# A nanobody against the helices and loops of a bacterial ankyrin

The binder, a nanobody, covered a surface of an ankyrin from Gammaproteobacteria where helices rich in leucine met polar loops and the C-terminal end of the chain. All structures and binding outcomes here were predicted by computer, not measured in the laboratory.

Target sequence: MSIKNLPADYLLAAQQGDIDKVKTCLALGVDINTCDRQGKTAITLASLYQQYACVQALIDAGADINKQDHTCLNPFLISCLNDDLTLLRIILPAKPDLNCVTRFWRCRPDACL

Starting nanobody: QVQLQESGGGLVQAGESLRLSCAASGGTSSIKSMGWFRQAPGKEREFVASIIVSSGRTYAMDFVKGRFTISRDNSKNTLYLQMNSLKPEDTAVYYCAASLLRFLDESAEDYAYWGQGTQVTVSS

In silico complex, binder last:
């Protein structure tokens, strides 16, 4: 694992649900809230790809569950949009900022379910 | 990994119709919505139409509204684009895309999987 690629390796590990690699990257000093070119943090990627154990591990490590990506999504919004009750049960105890719902509709007024 | 394969492109005359197909394979249960994009020579890729897998709700851009119809056969995991009244300005490579998000989405950034594209050429 190259230090130059540490953020990319961390984000890919979260997407793939590779919790051991996520923890290794954090121990090596990656910013837990680093994001990709689309603004997606590790916890947002894990949420989108339904890597539930990884979502929980990232919450336990102090990840920012509220940060919205460039399409104004975060883990709570993903759970609502996809009717993902498993994700919702993981996110709700972390007390997400529910004002994200208003910000989402202002950001994406043409979104249709 | 989800794989998308487009087919049905070709050369047609203005006013004619084509039906594009996109076969999805792999972990397709993760797909929540699908869409069509197109890219004309020298232009940026643009959104055409999308469909929510679970509900069948659709959305299409105004420039194709009434002429193109997006649909999906759930039993075959196949997305379609029926293109009627084709115009030379519809000439482009058409791409199938799939998203992990359950809503109608114009932004290419929200589509995780892409096909290789199929060429549609409309002569005057």
């Amino acid at each position: 694992m190259s230090i130059k690629n540490l953020p990319a390796d961390y984000l890919l590990a979260a997407q793939q649900g590779d919790i051991d690699k996520v923890k290794t990257c954090l121990a090596l000093g990656v910013d837990i809230n680093t994001c990709d070119r689309q603004g997606k943090t590790a916890i947002t990627l894990a949420s989108l790809y339904q890597q539930y154990a990884c979502v929980q591990a990232l919450i336990d490590a102090g990840a920012d569950i509220n940060k919205q990506d460039h399409t104004c999504l975060n883990p709570f919004l993903i759970s609502c949009l996809n009717d993902d009750l498993t994700l919702l049960r993981i996110i709700l105890p972390a007390k997400p900022d529910l004002n994200c719902v208003t910000r989402f509709w202002r950001c994406r007024p043409d979104a249709c379910l | 990994q989800v794989q998308l394969q487009e087919s049905g492109g070709g050369l047609v005359q203005a006013g004619e119709s084509l039906r594009l197909s996109c076969a999805a394979s792999g972990g397709t249960s993760s797909i929540k919505s699908m869409g069509w994009f197109r890219q004309a020579p020298g232009k940026e890729r643009e959104f055409v139409a999308s469909i929510i897998v679970s509900s069948g709700r659709t959305y299409a851009m105004d420039f194709v509204k009434g002429r193109f119809t997006i649909s999906r056969d759930n039993s075959k995991n196949t997305l379609y684009l029926q293109m009627n009244s084709l115009k030379p300005e519809d000439t482009a490579v058409y791409y199938c895309a799939a998203s992990l998000l359950r809503f109608l989405d114009e932004s290419a950034e929200d589509y995780a999987y892409w096909g290789q594209g199929t060429q549609v050429t409309v002569s005057s």

Numbering runs sequentially along each chain rather than by an antibody scheme. Most starting contacts came from the binder's CDR3 loop: Leu100 and Leu101 lay against the target's Leu48, Arg102 met its Asn82 and Asp83, and Asp105 and Asp110 formed salt bridges with its Arg108. CDR2 reached the target's last residue, Leu113. Each candidate carried a single edit, chosen by a script, and was compared with the template, the best design up to that point.

## The C-terminal end and the patch around Asn82

The first candidate, Arg57Leu in CDR2, left computed binding essentially unchanged. Arginine had donated a hydrogen bond to the backbone of the target's Leu113, whereas leucine only grazed that residue. The bond apparently contributed little, and the starting design remained the template.

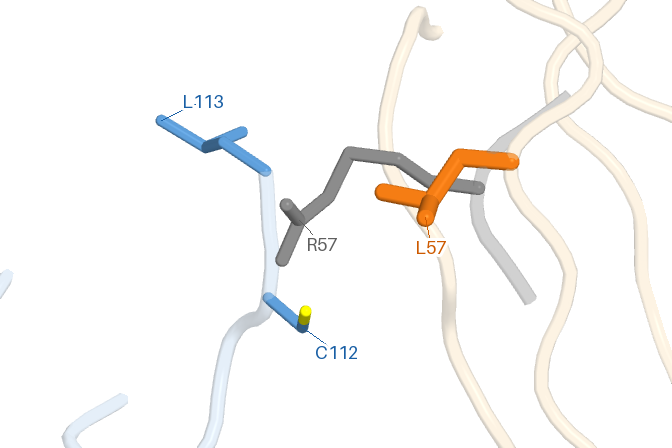
Arg57Leu near the target's Cys112 and Leu113, with the old side chain in gray, the new one in orange and target residues in blue. The close-ups each come from a single predicted structure, whose polar contacts are dashed; the text goes by what most predictions agree on, which may be fewer bonds.

For Phe103Asn in CDR3, the predicted effect was also neutral. The ring had rested against the target's Arg108, Ala111 and Leu113; asparagine met its Leu81 instead, as did the binder's Leu101. The binder's Leu104 lost its hold on the target's Cys112. These changes may have offset one another, and the template stood.

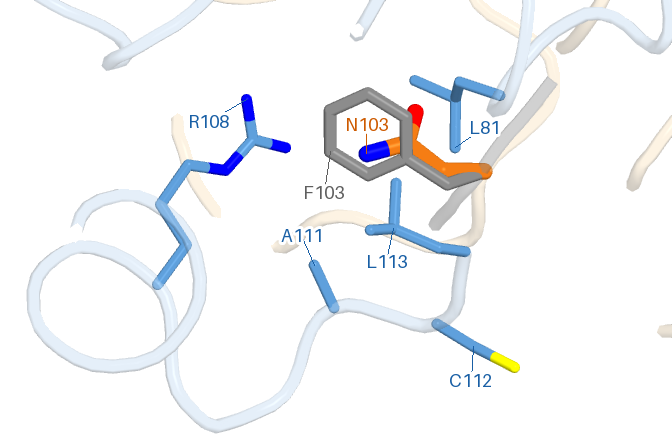
Phe103Asn among the target's Leu81, Arg108, Ala111 and Leu113.

Arg102Gly was predicted to diminish binding severely and was dropped. This CDR3 arginine had hydrogen-bonded to the backbone of the target's Leu81, lain against Asn82 while bonding to it through its own backbone, and paired with Asp83. With glycine, no reliable placement of the binder emerged. Removing the side chain probably both cost an anchor and loosened the loop.

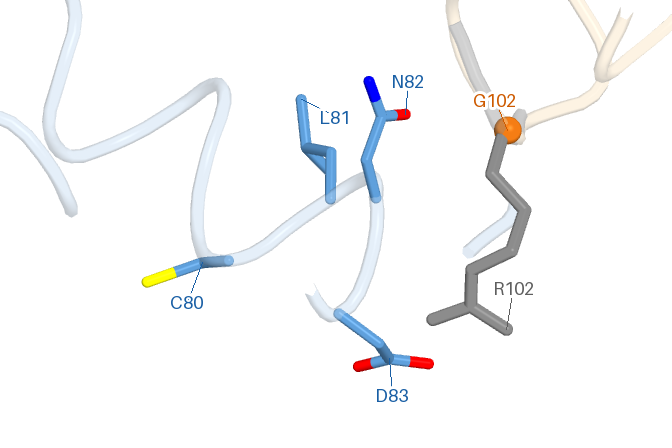
Arg102Gly beside the target's Leu81, Asn82 and Asp83.

## The helical face from Leu48 to Leu81

Leu100Val underperformed in silico and was set aside. Like leucine, valine touched the target's Leu48 and Tyr49 and kept the backbone hydrogen bond to Asn82. Elsewhere, the binder's Tyr113 gained a hydrogen bond to that tyrosine, and its Phe103 left the target's Ala111. These contacts did not explain the decline, though the shorter side chain may have fitted less snugly.

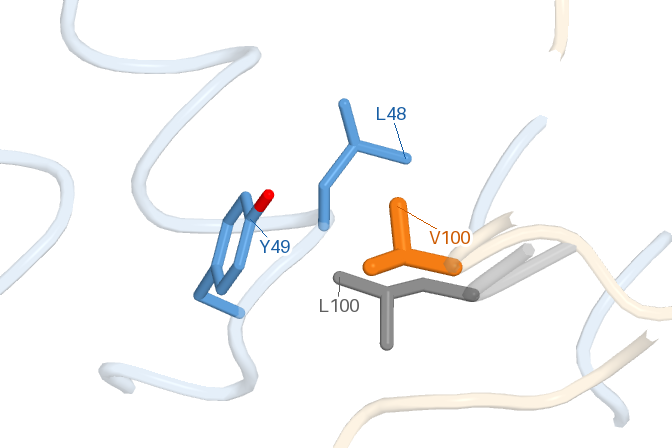
Leu100Val against the target's Leu48 and Tyr49.

Tyr113Ile, late in CDR3, made no clear difference to predicted binding and was not kept. Tyrosine had only brushed the target's Tyr49, and isoleucine found no lasting partner. The binder's Lys32 picked up the target's Gln50 and Asn82, while its Phe103 lost Ala111. The position seemed peripheral.

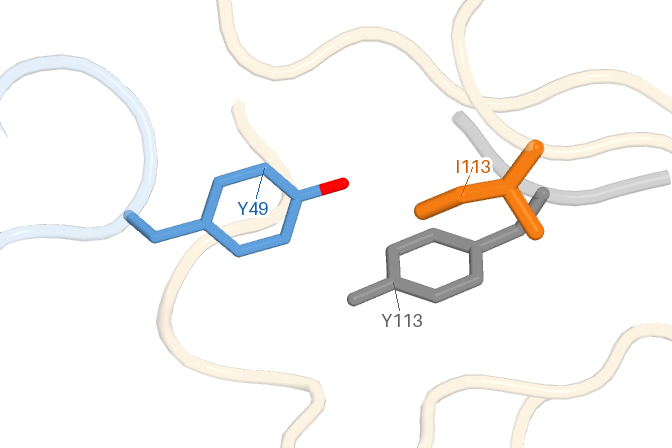
Tyr113Ile near the target's Tyr49.

With Leu101Ile, computed binding went up, and the candidate became the template. Leucine had contacted the target's Leu48 and Leu73; isoleucine kept these and added Ile78 and Leu81. Branching closer to the backbone probably suited the shape of this hydrophobic patch. The binder's Tyr113 also settled against the target's Tyr49 with a hydrogen bond, and its Lys32 met Asn82, although its Phe103 lost Ala111.

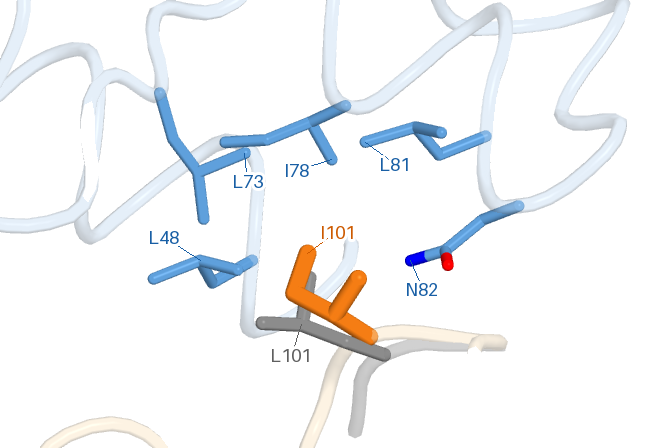
Leu101Ile among the target's Leu48, Leu73, Ile78 and Leu81.

Arg102Lys performed about as well as this template in silico and did not replace it. Lysine gave up arginine's hydrogen bond to the backbone of the target's Leu81 but bonded to the backbone of Asn82, keeping the other contacts with that residue. It also made the salt bridge to Asp83, which arginine lacked in this template's model. Either long, positive side chain seemed to serve.

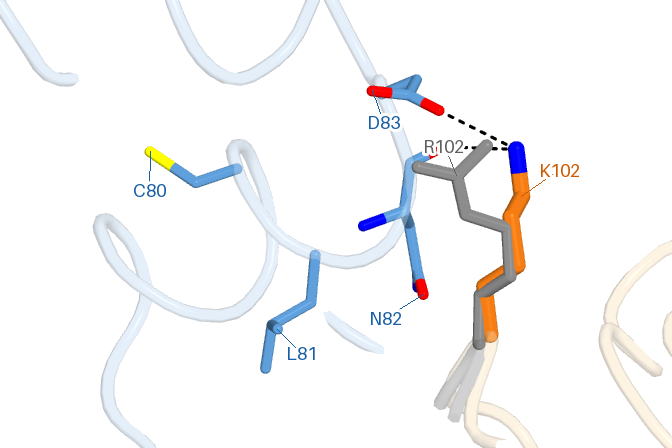
Arg102Lys beside the target's Leu81, Asn82 and Asp83.

Ser30Ile, in CDR1, was predicted to boost binding and was carried forward alongside Ile101. Serine had hardly reached the target's Gln50, while isoleucine lay against both Gln50 and Tyr49. The larger, nonpolar side chain likely covered some of the aromatic ring, extending the interface at its rim.

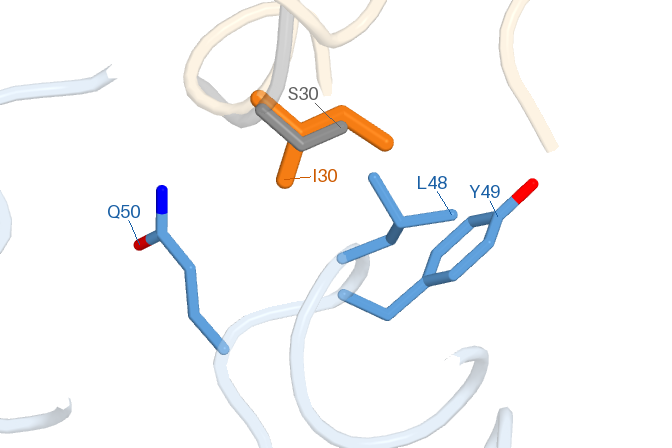
Ser30Ile next to the target's Tyr49 and Gln50.

## The loops bearing Cys112, Thr71 and Arg108

Computed binding held steady with Leu104Ser in CDR3, so the template was retained. In both versions the residue met the target's Cys112 through a hydrogen bond between the backbones. Such a bond needs no particular side chain, which probably explains the tolerance.

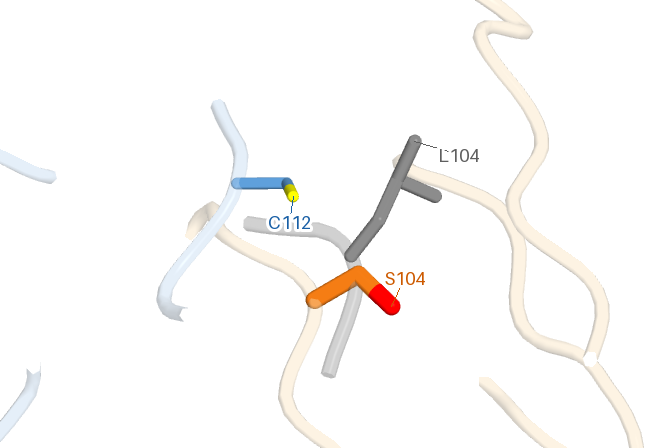
Leu104Ser beside the target's Cys112.

Asp110Phe, also in CDR3, outperformed the template in silico and took its place. Aspartate had touched the target's Thr71 and formed a salt bridge with Arg108; phenylalanine rested against both. An aromatic ring can lie along an arginine, and it may have been cheaper to bury than a carboxylate.

The surroundings shifted too, so the ring may not have acted alone. The binder's Tyr59 gained the target's Cys112, and its Phe103 gained Trp105. The binder's Arg57 and Leu104 lost their hydrogen bonds to the target's C-terminal backbone, and its Lys32 drew back from Asn82.

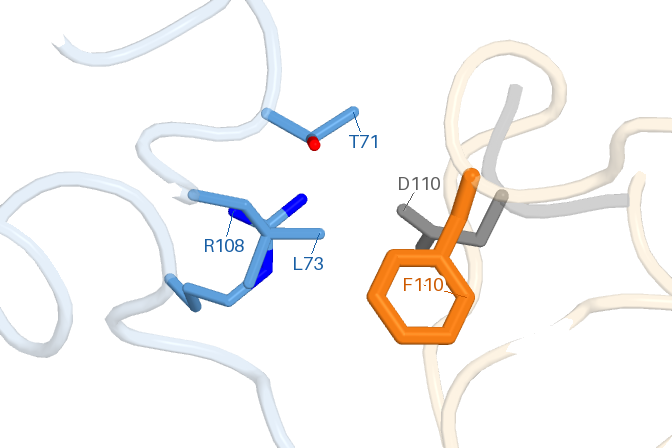
Asp110Phe near the target's Thr71, Leu73 and Arg108.

## Around Leu48, Tyr49 and Asn82

Leu100Pro had a strongly negative predicted effect and was discarded. Proline kept the target's Leu48 and the backbone bond to Asn82 but no longer reached Tyr49. The binder's Phe103 lost the target's Leu113, while its Glu109 gained Thr71. The compact ring probably covered too little of the helix and may have strained CDR3.

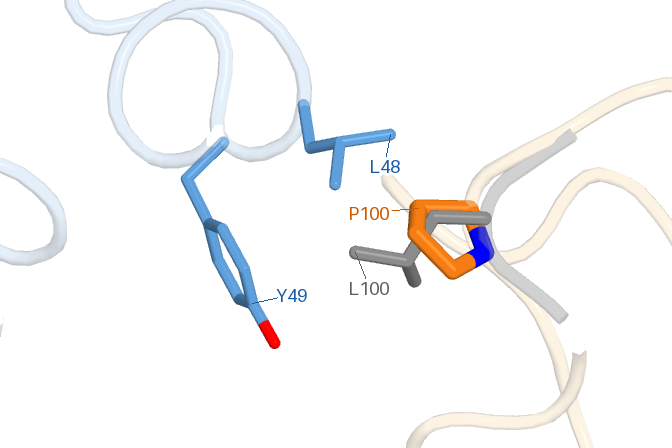
Leu100Pro against the target's Leu48 and Tyr49.

Lys32Leu in CDR1 was expected to leave affinity about where it was. Lysine had only skimmed the target's Gln50 and Asn82; leucine made firmer contact with Asn82, while the binder's Phe103 lost the target's Leu113. Nonpolar contact with a polar amide may have offered little, and Lys32 stayed.

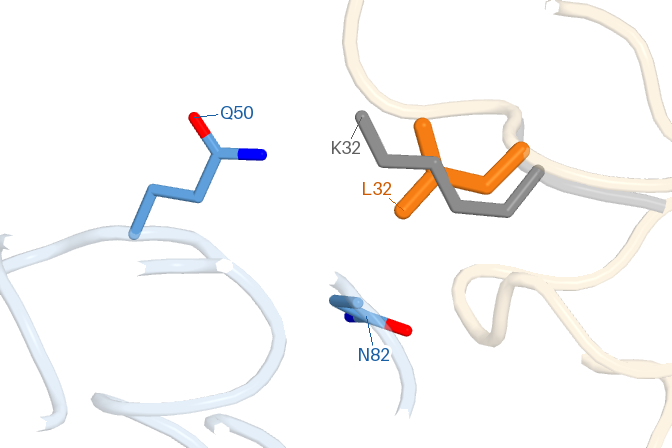
Lys32Leu near the target's Gln50 and Asn82.

Computed binding fell steeply with Leu100Phe, which was not adopted. The ring kept leucine's contacts with the target's Leu48, Tyr49 and Asn82. However, the binder's Ile101 lost Leu48 and its Phe110 lost Thr71, suggesting that the extra bulk disturbed the seating of the loop.

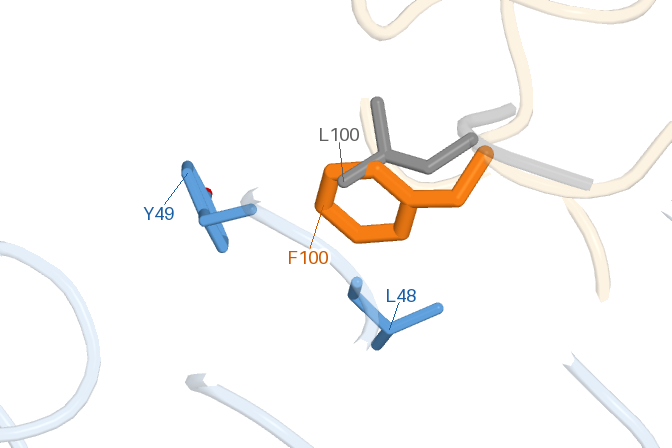
Leu100Phe against the target's Leu48 and Tyr49.

Leu100Tyr likewise underperformed by a wide margin in silico, leaving the template in place. Tyrosine retained the same target partners as leucine, while the binder's Phe103 lost the target's Leu113 and its Glu109 gained Thr71. These small shifts did not account for the drop, but a poor fit for aromatic rings seemed plausible.

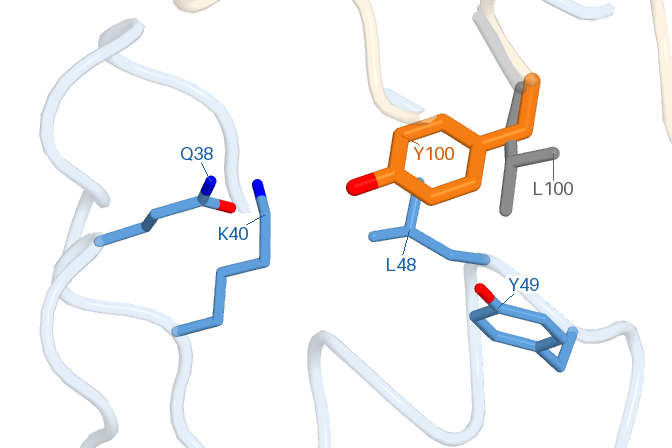
Leu100Tyr near the target's Gln38, Lys40, Leu48 and Tyr49.

Ile101Leu, a return to the starting residue, was expected to reduce affinity, so isoleucine stayed. Leucine held the target's Leu48 and Leu73 but gave up Ile78 and Leu81. This mirrored the earlier edit and, with the two side chains equal in size, pointed to shape as the cause.

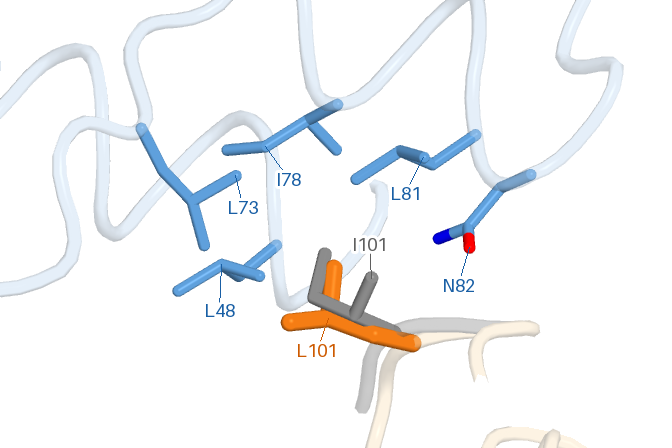
Ile101Leu among the target's Leu48, Leu73, Ile78 and Leu81.

For Leu100Arg the predicted effect was sharply negative, and the edit was rejected. Leucine had sat against the target's Leu48 and Tyr49, but the arginine candidate gave no trustworthy complex whose contacts could be read. A long, charged side chain was presumably ill suited to a site that seemed to favor leucine's size, shape and nonpolar character.

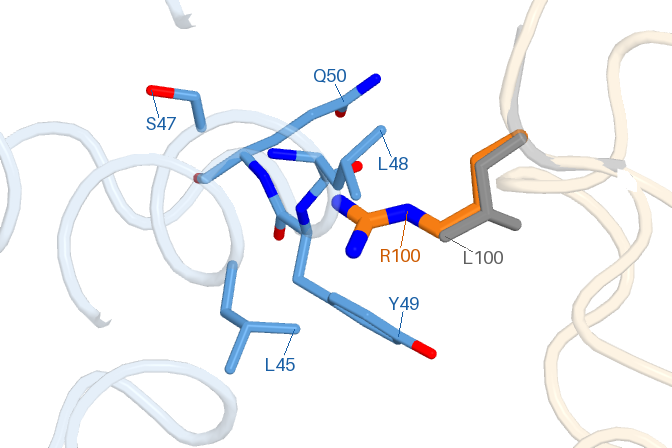
Leu100Arg, laid onto the template's pose, near the target's Leu45, Leu48, Tyr49 and Gln50.

## From the C-terminal end to the patch around Ile78

Phe103Gln neither raised nor lowered computed binding appreciably, and phenylalanine remained. The ring had contacted the target's Leu81, Phe104, Trp105, Arg108 and Leu113, of which glutamine kept only Leu81 and Leu113. The binder's Arg102 moved against the target's Asp83, and its Tyr59 lost Cys112. As with asparagine earlier, the ring's broad contact appeared dispensable.

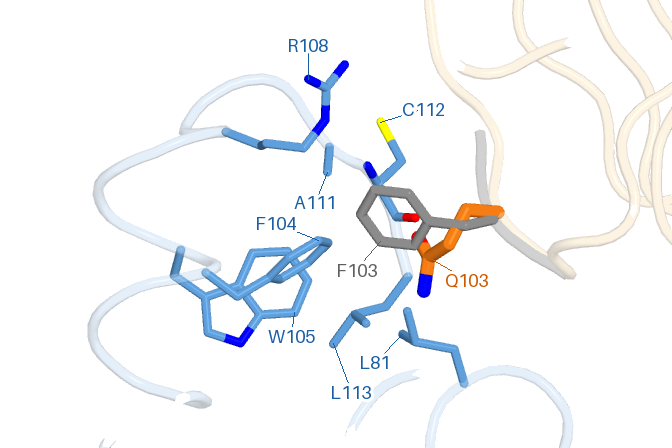
Phe103Gln among the target's Leu81, Phe104, Trp105, Arg108 and Leu113.

Arg57Phe was roughly level with the template in silico and was not taken up. By now arginine only grazed the target's Leu113; phenylalanine made no persistent contact, and the binder's Phe103 also lost that leucine. This edge again seemed to matter little.

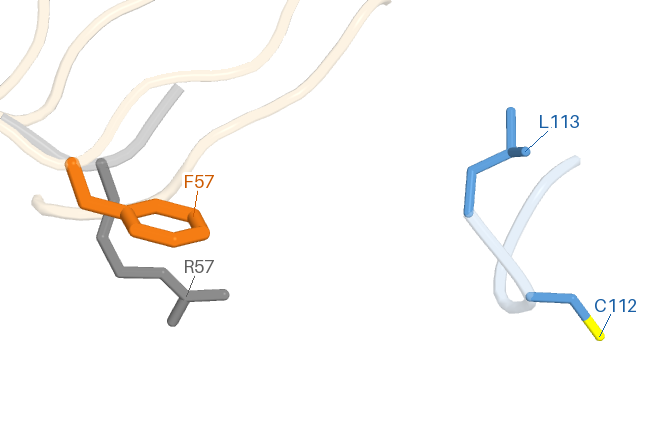
Arg57Phe near the target's Cys112 and Leu113.

Ile101Gln was predicted to diminish binding greatly, and the template stood. Glutamine still touched the target's Leu48, Leu73 and Ile78 but lost Leu81. The binder's Ile52, Arg57 and Leu104 regained contacts with the target's C-terminal end, while its Tyr59, Phe103 and Phe110 lost Cys112, Trp105 and Thr71, respectively. Leucine had also missed Leu81 at a smaller cost, so burying a polar amide among hydrocarbon side chains was probably the additional penalty.

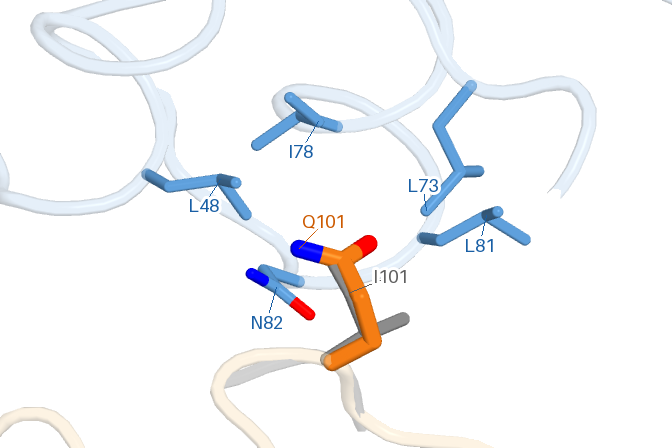
Ile101Gln among the target's Leu48, Leu73, Ile78 and Leu81.

## The whole interface

The best design combined Leu101Ile, Ser30Ile and Asp110Phe. It far outperformed the starting nanobody in silico, and its interface was modelled with confidence.

Final nanobody: QVQLQESGGGLVQAGESLRLSCAASGGTSIIKSMGWFRQAPGKEREFVASIIVSSGRTYAMDFVKGRFTISRDNSKNTLYLQMNSLKPEDTAVYYCAASLIRFLDESAEFYAYWGQGTQVTVSS

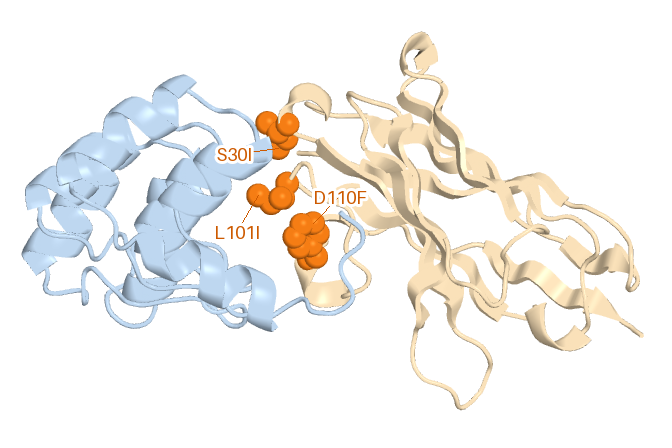
The final complex, with the target in pale blue, the binder in pale orange and side chains that differ from the start as orange spheres.

On this target, the predictions favored a binder anchored by positions 100 to 102 of CDR3. Position 100 called for leucine against the target's Leu48 and Tyr49. Position 101 did best with isoleucine, spanning the target's Leu48, Leu73, Ile78 and Leu81. Position 102 suited a long, positive side chain, arginine or lysine, beside the target's Asn82 and Asp83.

Around this core, the predictions favored nonpolar additions: isoleucine at binder position 30 against the target's Tyr49, and phenylalanine at 110 against its Thr71 and Arg108, even at the price of a salt bridge. The binder's Asp105 still paired with that arginine but was never varied. Binder positions 32, 57, 103, 104 and 113 tolerated the replacements tried, without clear gain.

The choices to avoid, by these predictions, were glycine at 102, glutamine or, less severely, leucine at 101, and valine, proline, an aromatic ring or arginine at 100.